A tyrosine set in a β-strand marks this site on the target, a cupin from Pseudomonadota. Around it lie further strands, several loops and a short acidic helix. The binder is a nanobody, numbered sequentially along its chain, as is the target.

Target sequence: MAQPKARPVDALLRRSDIDGLEPVRHVHQHNANAIRLTRSLSNLTGLETLGVHLVTLTQGHFSTEYHRHHEDEEFIYILSGCGLARIGEHQHDVAPGDFMGFNTRSEAHSLYNPNPEDLIYLMGGTRCAIDICDYPDLDLRQFRVHGDRTAVQRKYLTGANPLTDRADPIPEFEQKPNE

Starting binder sequence: EVQLQASGGGLVQAGGSLRLSCAASGRIPWSNIMAWFRQAPGKEREFVTAIMWGFGVTSYTDSVKGRFTISRDNAKNTVYLEMNSLKPEDTAVYYCATGRLSLSPDPRNPDNYDYWGQGTQVTVSS

Every structure and binding outcome here is a prediction, and nothing has been measured. In the starting model, the binder's CDR2 lies against target Tyr112 and its neighbours, CDR1 reaches target Arg86 and Asp137, and CDR3 meets target Asn31 to Asn33 and Phe62. Each round mutates the best binder so far, the incumbent, and is judged against it.

## Round 1

With Asn32 mutated to Ser, the binder will likely bind about as well as before. Neither small polar side chain makes a steady target contact from this CDR1 position, which may explain the indifference. The starting design remains the incumbent.

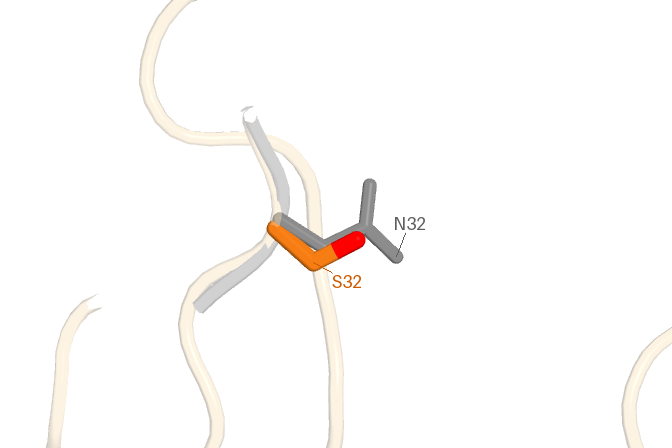
Asn32 to Ser, with the old side chain gray and the new one orange; target residues, blue in close-ups, are too distant to be drawn. Each close-up shows one of several predicted models, with close polar atoms joined by dashes; the text goes by what most predictions agree on, which may be fewer bonds.

## Round 2

CDR2 receives Gly54 to Lys, and the predicted outcome is a steep decline. Both residues only graze target Gln91, so contacts do not explain the loss. The loop may need a backbone shape that glycine adopts more easily. The mutation is dropped.

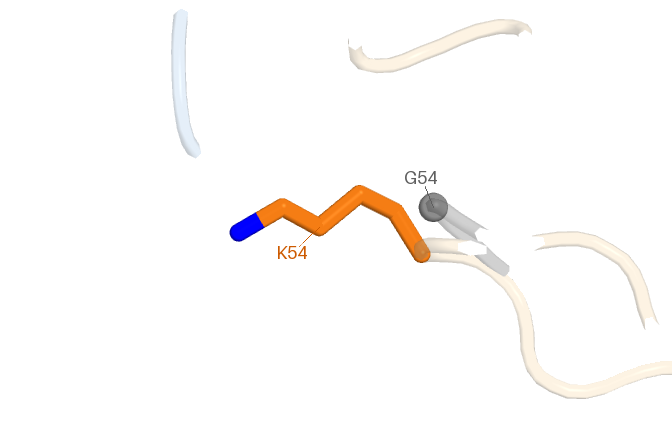
Gly54 to Lys, with no target residue near enough to draw.

## Round 3

Trp30 to Phe, Val57 to Ile, Leu103 to Gly and Pro105 to Gly, set against the incumbent: the predicted advantage goes to the incumbent. Phe30 still rests on target Arg86, while Ile57 trades target Pro114 for Leu84. Both glycines only brush target Asn33, which Pro105 pressed against. Binder Arg100 gains a salt bridge to target Glu65, but binder Phe55 loses target Ala85. Two new glycines may loosen CDR3, though no mutation is isolated.

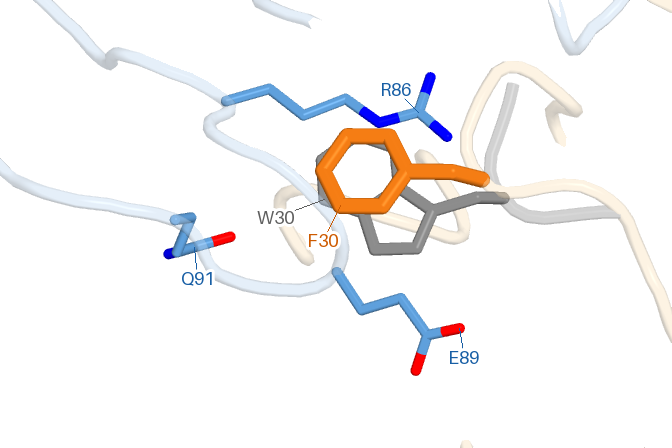
Trp30 to Phe beside target Arg86, Glu89 and Gln91.

## Round 4

With Met52 to Leu, Phe55 to Leu, Arg100 to Tyr and Ser102 to Thr, the predicted interaction is severely undermined. The variant has no reliable placement on the target. In the incumbent, the Phe55 ring covers target Leu84, Ala85, Arg86, Gln91 and Tyr112. Leucine is hydrophobic but lacks that broad, flat face, which is one plausible cause among the four.

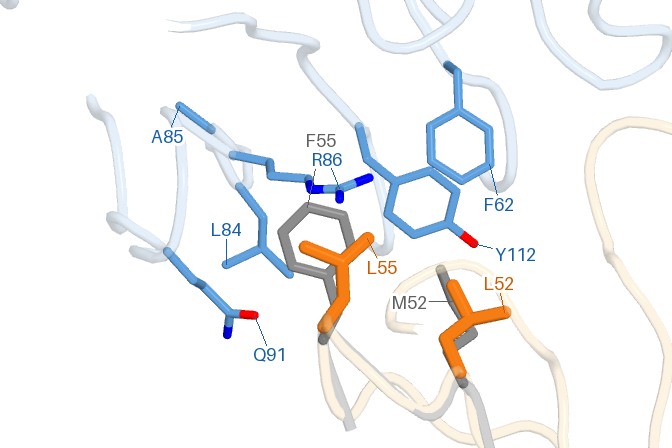
Phe55 to Leu and Met52 to Leu, with target Phe62, Leu84, Arg86 and Tyr112.

## Round 5

Ser31 to Thr with Phe55 to Val: a much worse binder by prediction. The model cannot settle on a binding position. Threonine retains the hydroxyl of Ser31, which hydrogen-bonds to target Asp137, whereas valine is far shorter than phenylalanine. Position 55 is therefore the likelier culprit, and neither mutation is kept.

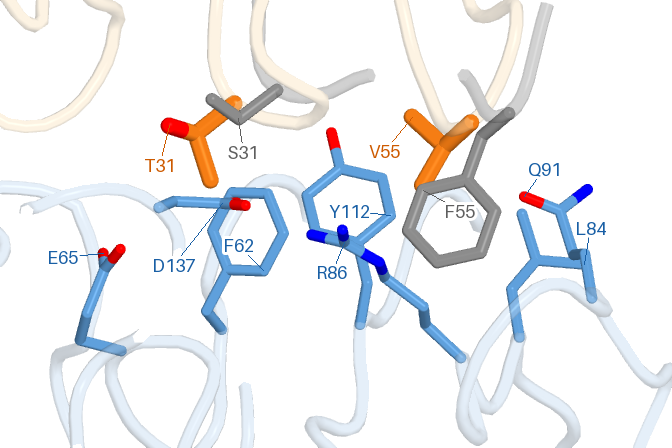
Phe55 to Val and Ser31 to Thr, with target Leu84, Arg86, Tyr112 and Asp137.

## Round 6

According to the prediction, the variant with Met52 to Leu and Leu101 to Pro binds worse than the incumbent. Leu52 preserves the contact with target Tyr112, but Pro101 gives up target Phe62 and only skims Asn33. Losing that hydrophobic contact probably outweighs the salt bridge that forms between binder Arg100 and target Glu65.

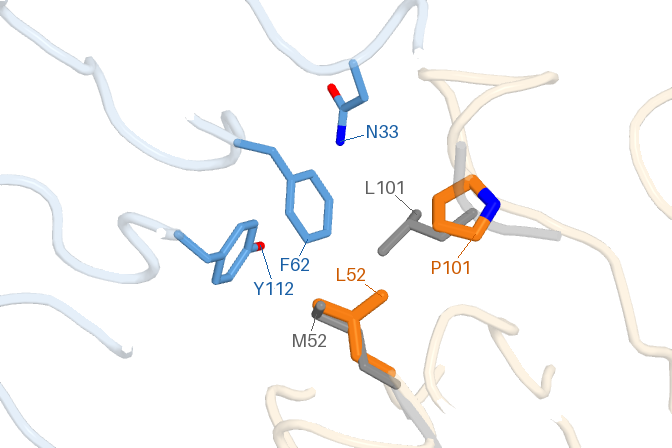
Leu101 to Pro and Met52 to Leu, with target Asn33, Phe62 and Tyr112.

## Round 7

Given Gly54 to Thr, Phe55 to Asn, Leu101 to Met and Pro105 to His, the binder will likely bind far worse. No dependable complex emerges. The set removes the CDR2 glycine, puts a small polar amide where a ring met target Leu84 and Tyr112, and alters two CDR3 contact residues. Their effects cannot be separated.

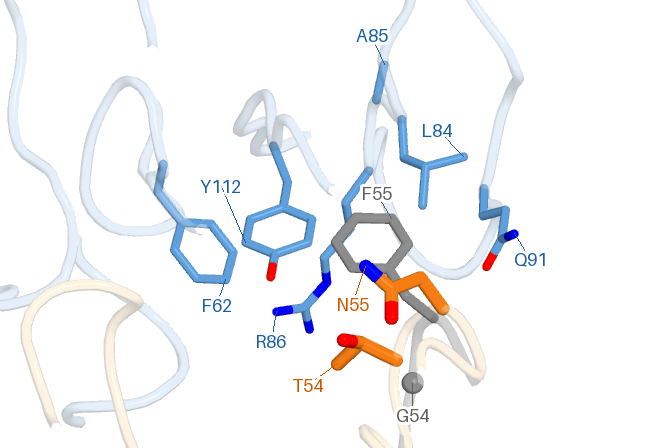
Phe55 to Asn and Gly54 to Thr, laid onto the earlier pose near target Leu84, Gln91 and Tyr112.

## Round 8

Met52 is changed to Ile, and the computed result is a large decline. Ile52 still meets target Tyr112, binder Trp30 adds target His90 and Gln91, and binder Arg100 adds target Leu138, so the contacts offer no explanation. Isoleucine branches next to the backbone and may fit this position poorly. The starting design stays.

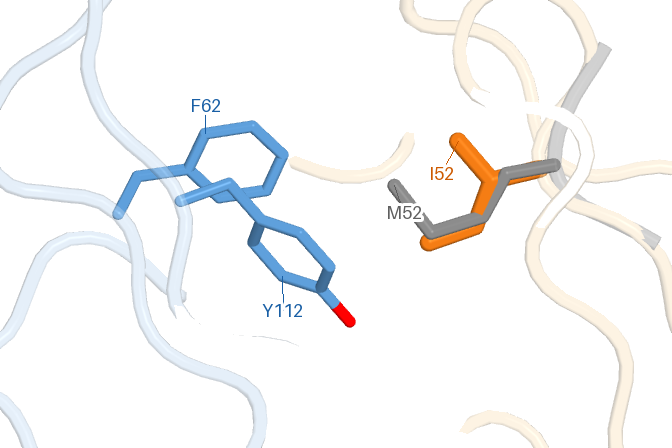
Met52 to Ile beside target Phe62 and Tyr112.

## Round 9

Ser31 to Trp, Arg100 to Lys, Ser104 to Tyr and Pro105 to Val versus the incumbent: the prediction strongly favors the incumbent. The variant's position on the target is uncertain. Large rings replace two serines, one of them the hydrogen-bond partner of target Asp137, so crowding is a possible cause.

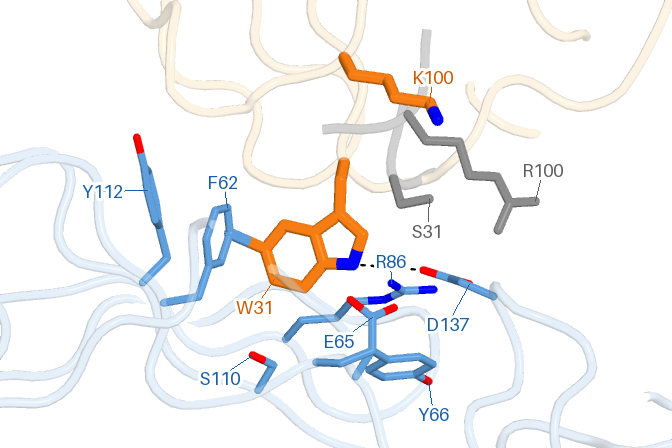
Ser31 to Trp and Arg100 to Lys, with target Phe62, Glu65, Tyr112 and Asp137.

## Round 10

Through Pro29 to Leu, Met34 to Ile, Met52 to Leu and Leu103 to Gly, the modelled interaction is reinforced. The binder shifts on the target. Leu29 reaches target Asp137, where proline had no steady contact, and Leu52 touches target Phe62 as well as Tyr112. Gly103 lightly meets target Ala32, Ile35 and His61, while Ile34, like Met34, has no steady partner.

Binder Ser31 and Phe55 also gain target Phe62, and binder Arg100 hydrogen-bonds to the backbone of target His30. In exchange, binder Leu101 loses Phe62, and binder Ser102 loses its backbone bond to target Ala32. Leu52 and Gly103 each appeared in poorer variants, so the benefit may depend on the combination. All four mutations enter the new incumbent.

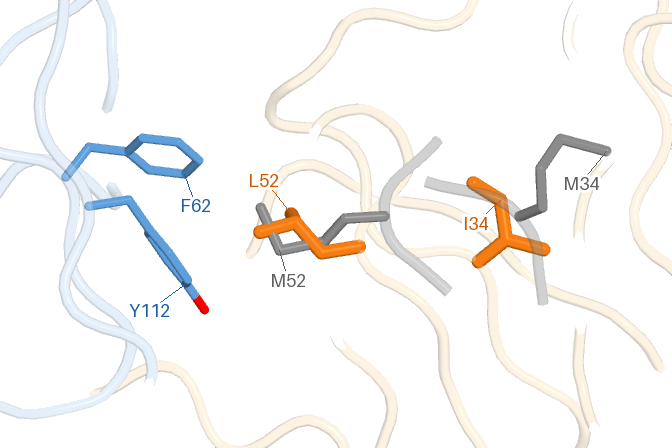
Met52 to Leu and Met34 to Ile, with target Phe62 and Tyr112.

## Round 11

Ile33 to Leu with Ser102 to Arg: a better binder by prediction. Binder position 33 has no steady contact before or after, but the longer Arg102 lies against target Ala32, which serine hardly reached. Binder Leu101 regains target Phe62 and adds Asn33. The backbone of binder Gly103 also bonds to Asn33, while binder Pro105 leaves it. A better-seated CDR3 may account for the gain, and both mutations are carried forward.

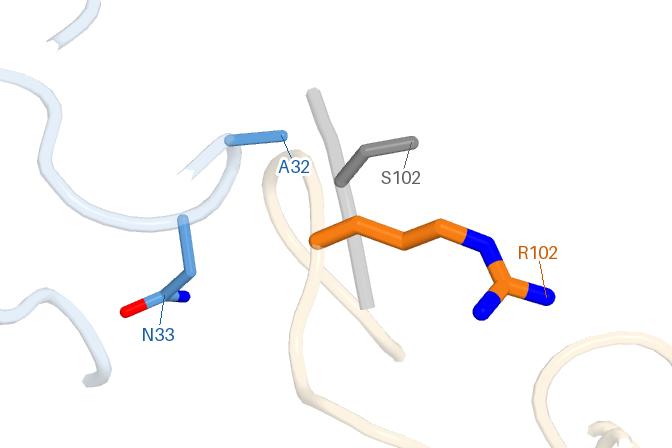
Ser102 to Arg beside target Ala32 and Asn33.

## Round 12

The variant with Leu29 to Ile and Leu101 to Lys is predicted to bind much worse than the incumbent. It finds no convincing fit. Lysine brings a charge where leucine lay against target Asn33 and the nonpolar ring of Phe62, a likely mismatch. Reshaping the Leu29 contact with target Asp137 may also contribute.

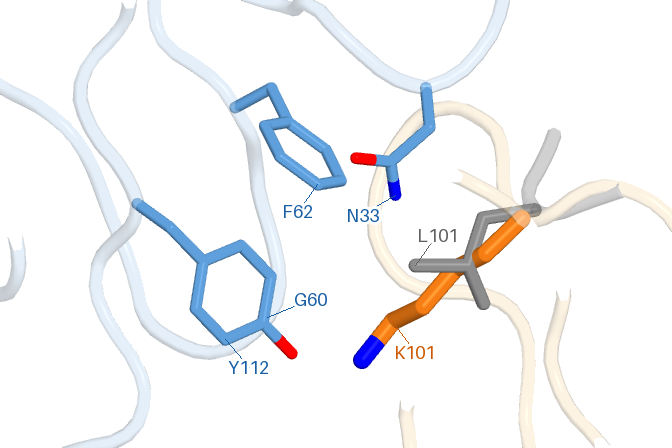
Leu101 to Lys, laid onto the earlier pose near target Asn33, Phe62 and Tyr112.

## Round 13

If the binder takes Ser31 to Ile, Phe55 to Gln, Arg100 to Glu and Ser104 to Val, it is expected to bind far worse. The modelled complex becomes unreliable. Arg100 pairs with target Glu65 in the incumbent, so glutamate could turn attraction into repulsion. Valine cannot reproduce the Ser104 side chain's hydrogen bonding near target His61, and the Phe55 ring is gone too.

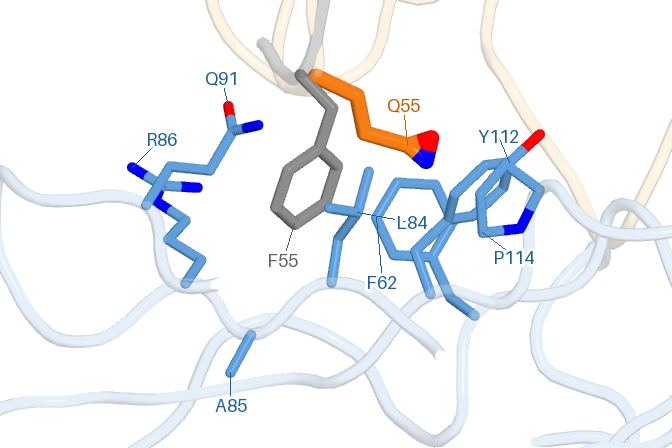
Phe55 to Gln, laid onto the earlier pose near target Phe62, Leu84, Arg86 and Tyr112.

## Round 14

The binder receives Trp30 to Gln, Phe55 to Gly, Val57 to Trp and Arg100 to Leu, and predicted binding falls sharply. No clear binding mode remains. The set strips both rings from target Arg86, adds bulk at target Pro114 and removes the charge facing target Glu65. Any of these could be costly.

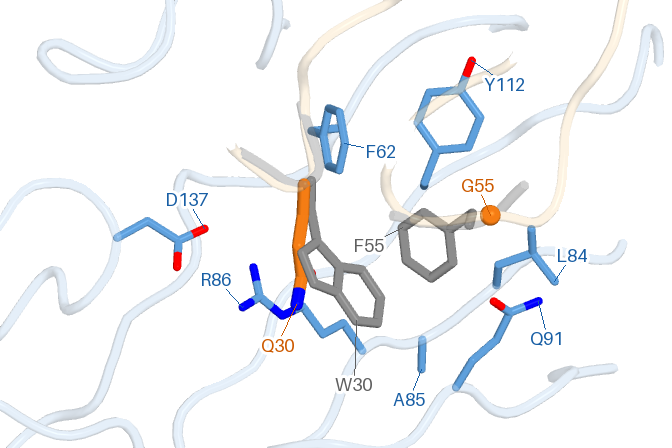
Phe55 to Gly and Trp30 to Gln, laid onto the earlier pose near target Arg86, Gln91 and Tyr112.

## Round 15

Leu52 to Phe and Phe55 to Pro versus the incumbent: a wide predicted advantage to the incumbent. The variant cannot be placed with confidence. A ring at position 52, beside target Tyr112, apparently does not stand in for the one at 55, and proline may also distort CDR2.

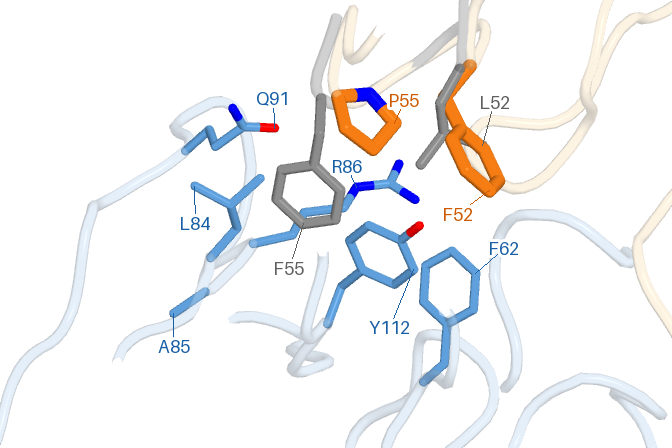
Phe55 to Pro and Leu52 to Phe, with target Phe62, Leu84, Arg86 and Tyr112.

## Round 16

Owing to Gly103 to Ala, the predicted interaction is strengthened. Glycine's backbone hydrogen bonds to target Ala32 and Asn33 give way to light contacts with these residues, Ile35 and His61. Binder Arg102 leaves Ala32 and bonds to Asn33 through its backbone, and binder Ser104 loses its bond to His61. Meanwhile, binder Trp30 gains target Gln91 and binder Leu101 gains target Tyr112. The added methyl may stiffen CDR3 and improve its nonpolar fit. The mutation is kept.

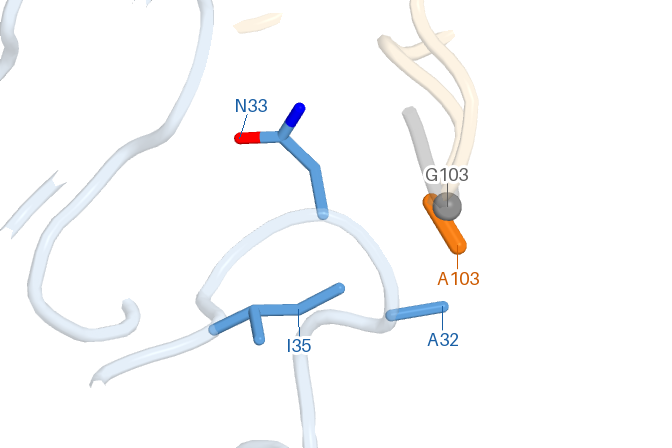
Gly103 to Ala beside target Ala32, Asn33 and Ile35.

## The final design and what the target favors

The best design overall carries Pro29 to Leu, Ile33 to Leu, Met34 to Ile, Met52 to Leu, Ser102 to Arg and Leu103 to Ala. It is predicted to bind far better than the start, with a confidently modelled interface.

Final binder sequence: EVQLQASGGGLVQAGGSLRLSCAASGRILWSNLIAWFRQAPGKEREFVTAILWGFGVTSYTDSVKGRFTISRDNAKNTVYLEMNSLKPEDTAVYYCATGRLRASPDPRNPDNYDYWGQGTQVTVSS

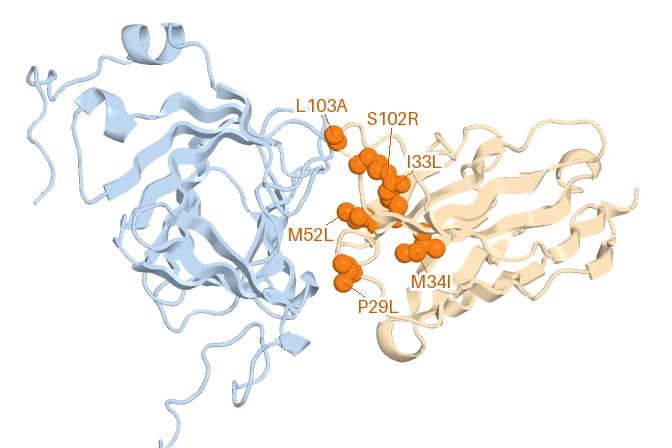
The final complex, with the target pale blue, the binder pale orange and side chains that differ from the start as orange spheres.

The predictions favor a hydrophobic center over target Phe62 and Tyr112, supplied by binder Phe55, Leu52 and Leu101. Phe55 also spans target Leu84 to Arg86 and Gln91. Every variant lacking this ring fares far worse, although each carries other mutations. Binder Trp30 lays a second ring on target Arg86, Glu89 and Gln91, and binder Val57 covers target Pro114.

At the acidic edge, the models favor positive charge: binder Arg27 pairs with target Asp137, which binder Leu29 also touches, and binder Arg100 pairs with target Glu65. Near target Asn33, they favor a backbone hydrogen bond from binder Arg102 and alanine over glycine at 103.

The clearest things to avoid are lysine in place of binder Gly54 and isoleucine at 52, each predicted to be very costly alone. Evidence from combined mutations also argues against proline or lysine at 101, larger residues at 31 and loss of the arginine at 100.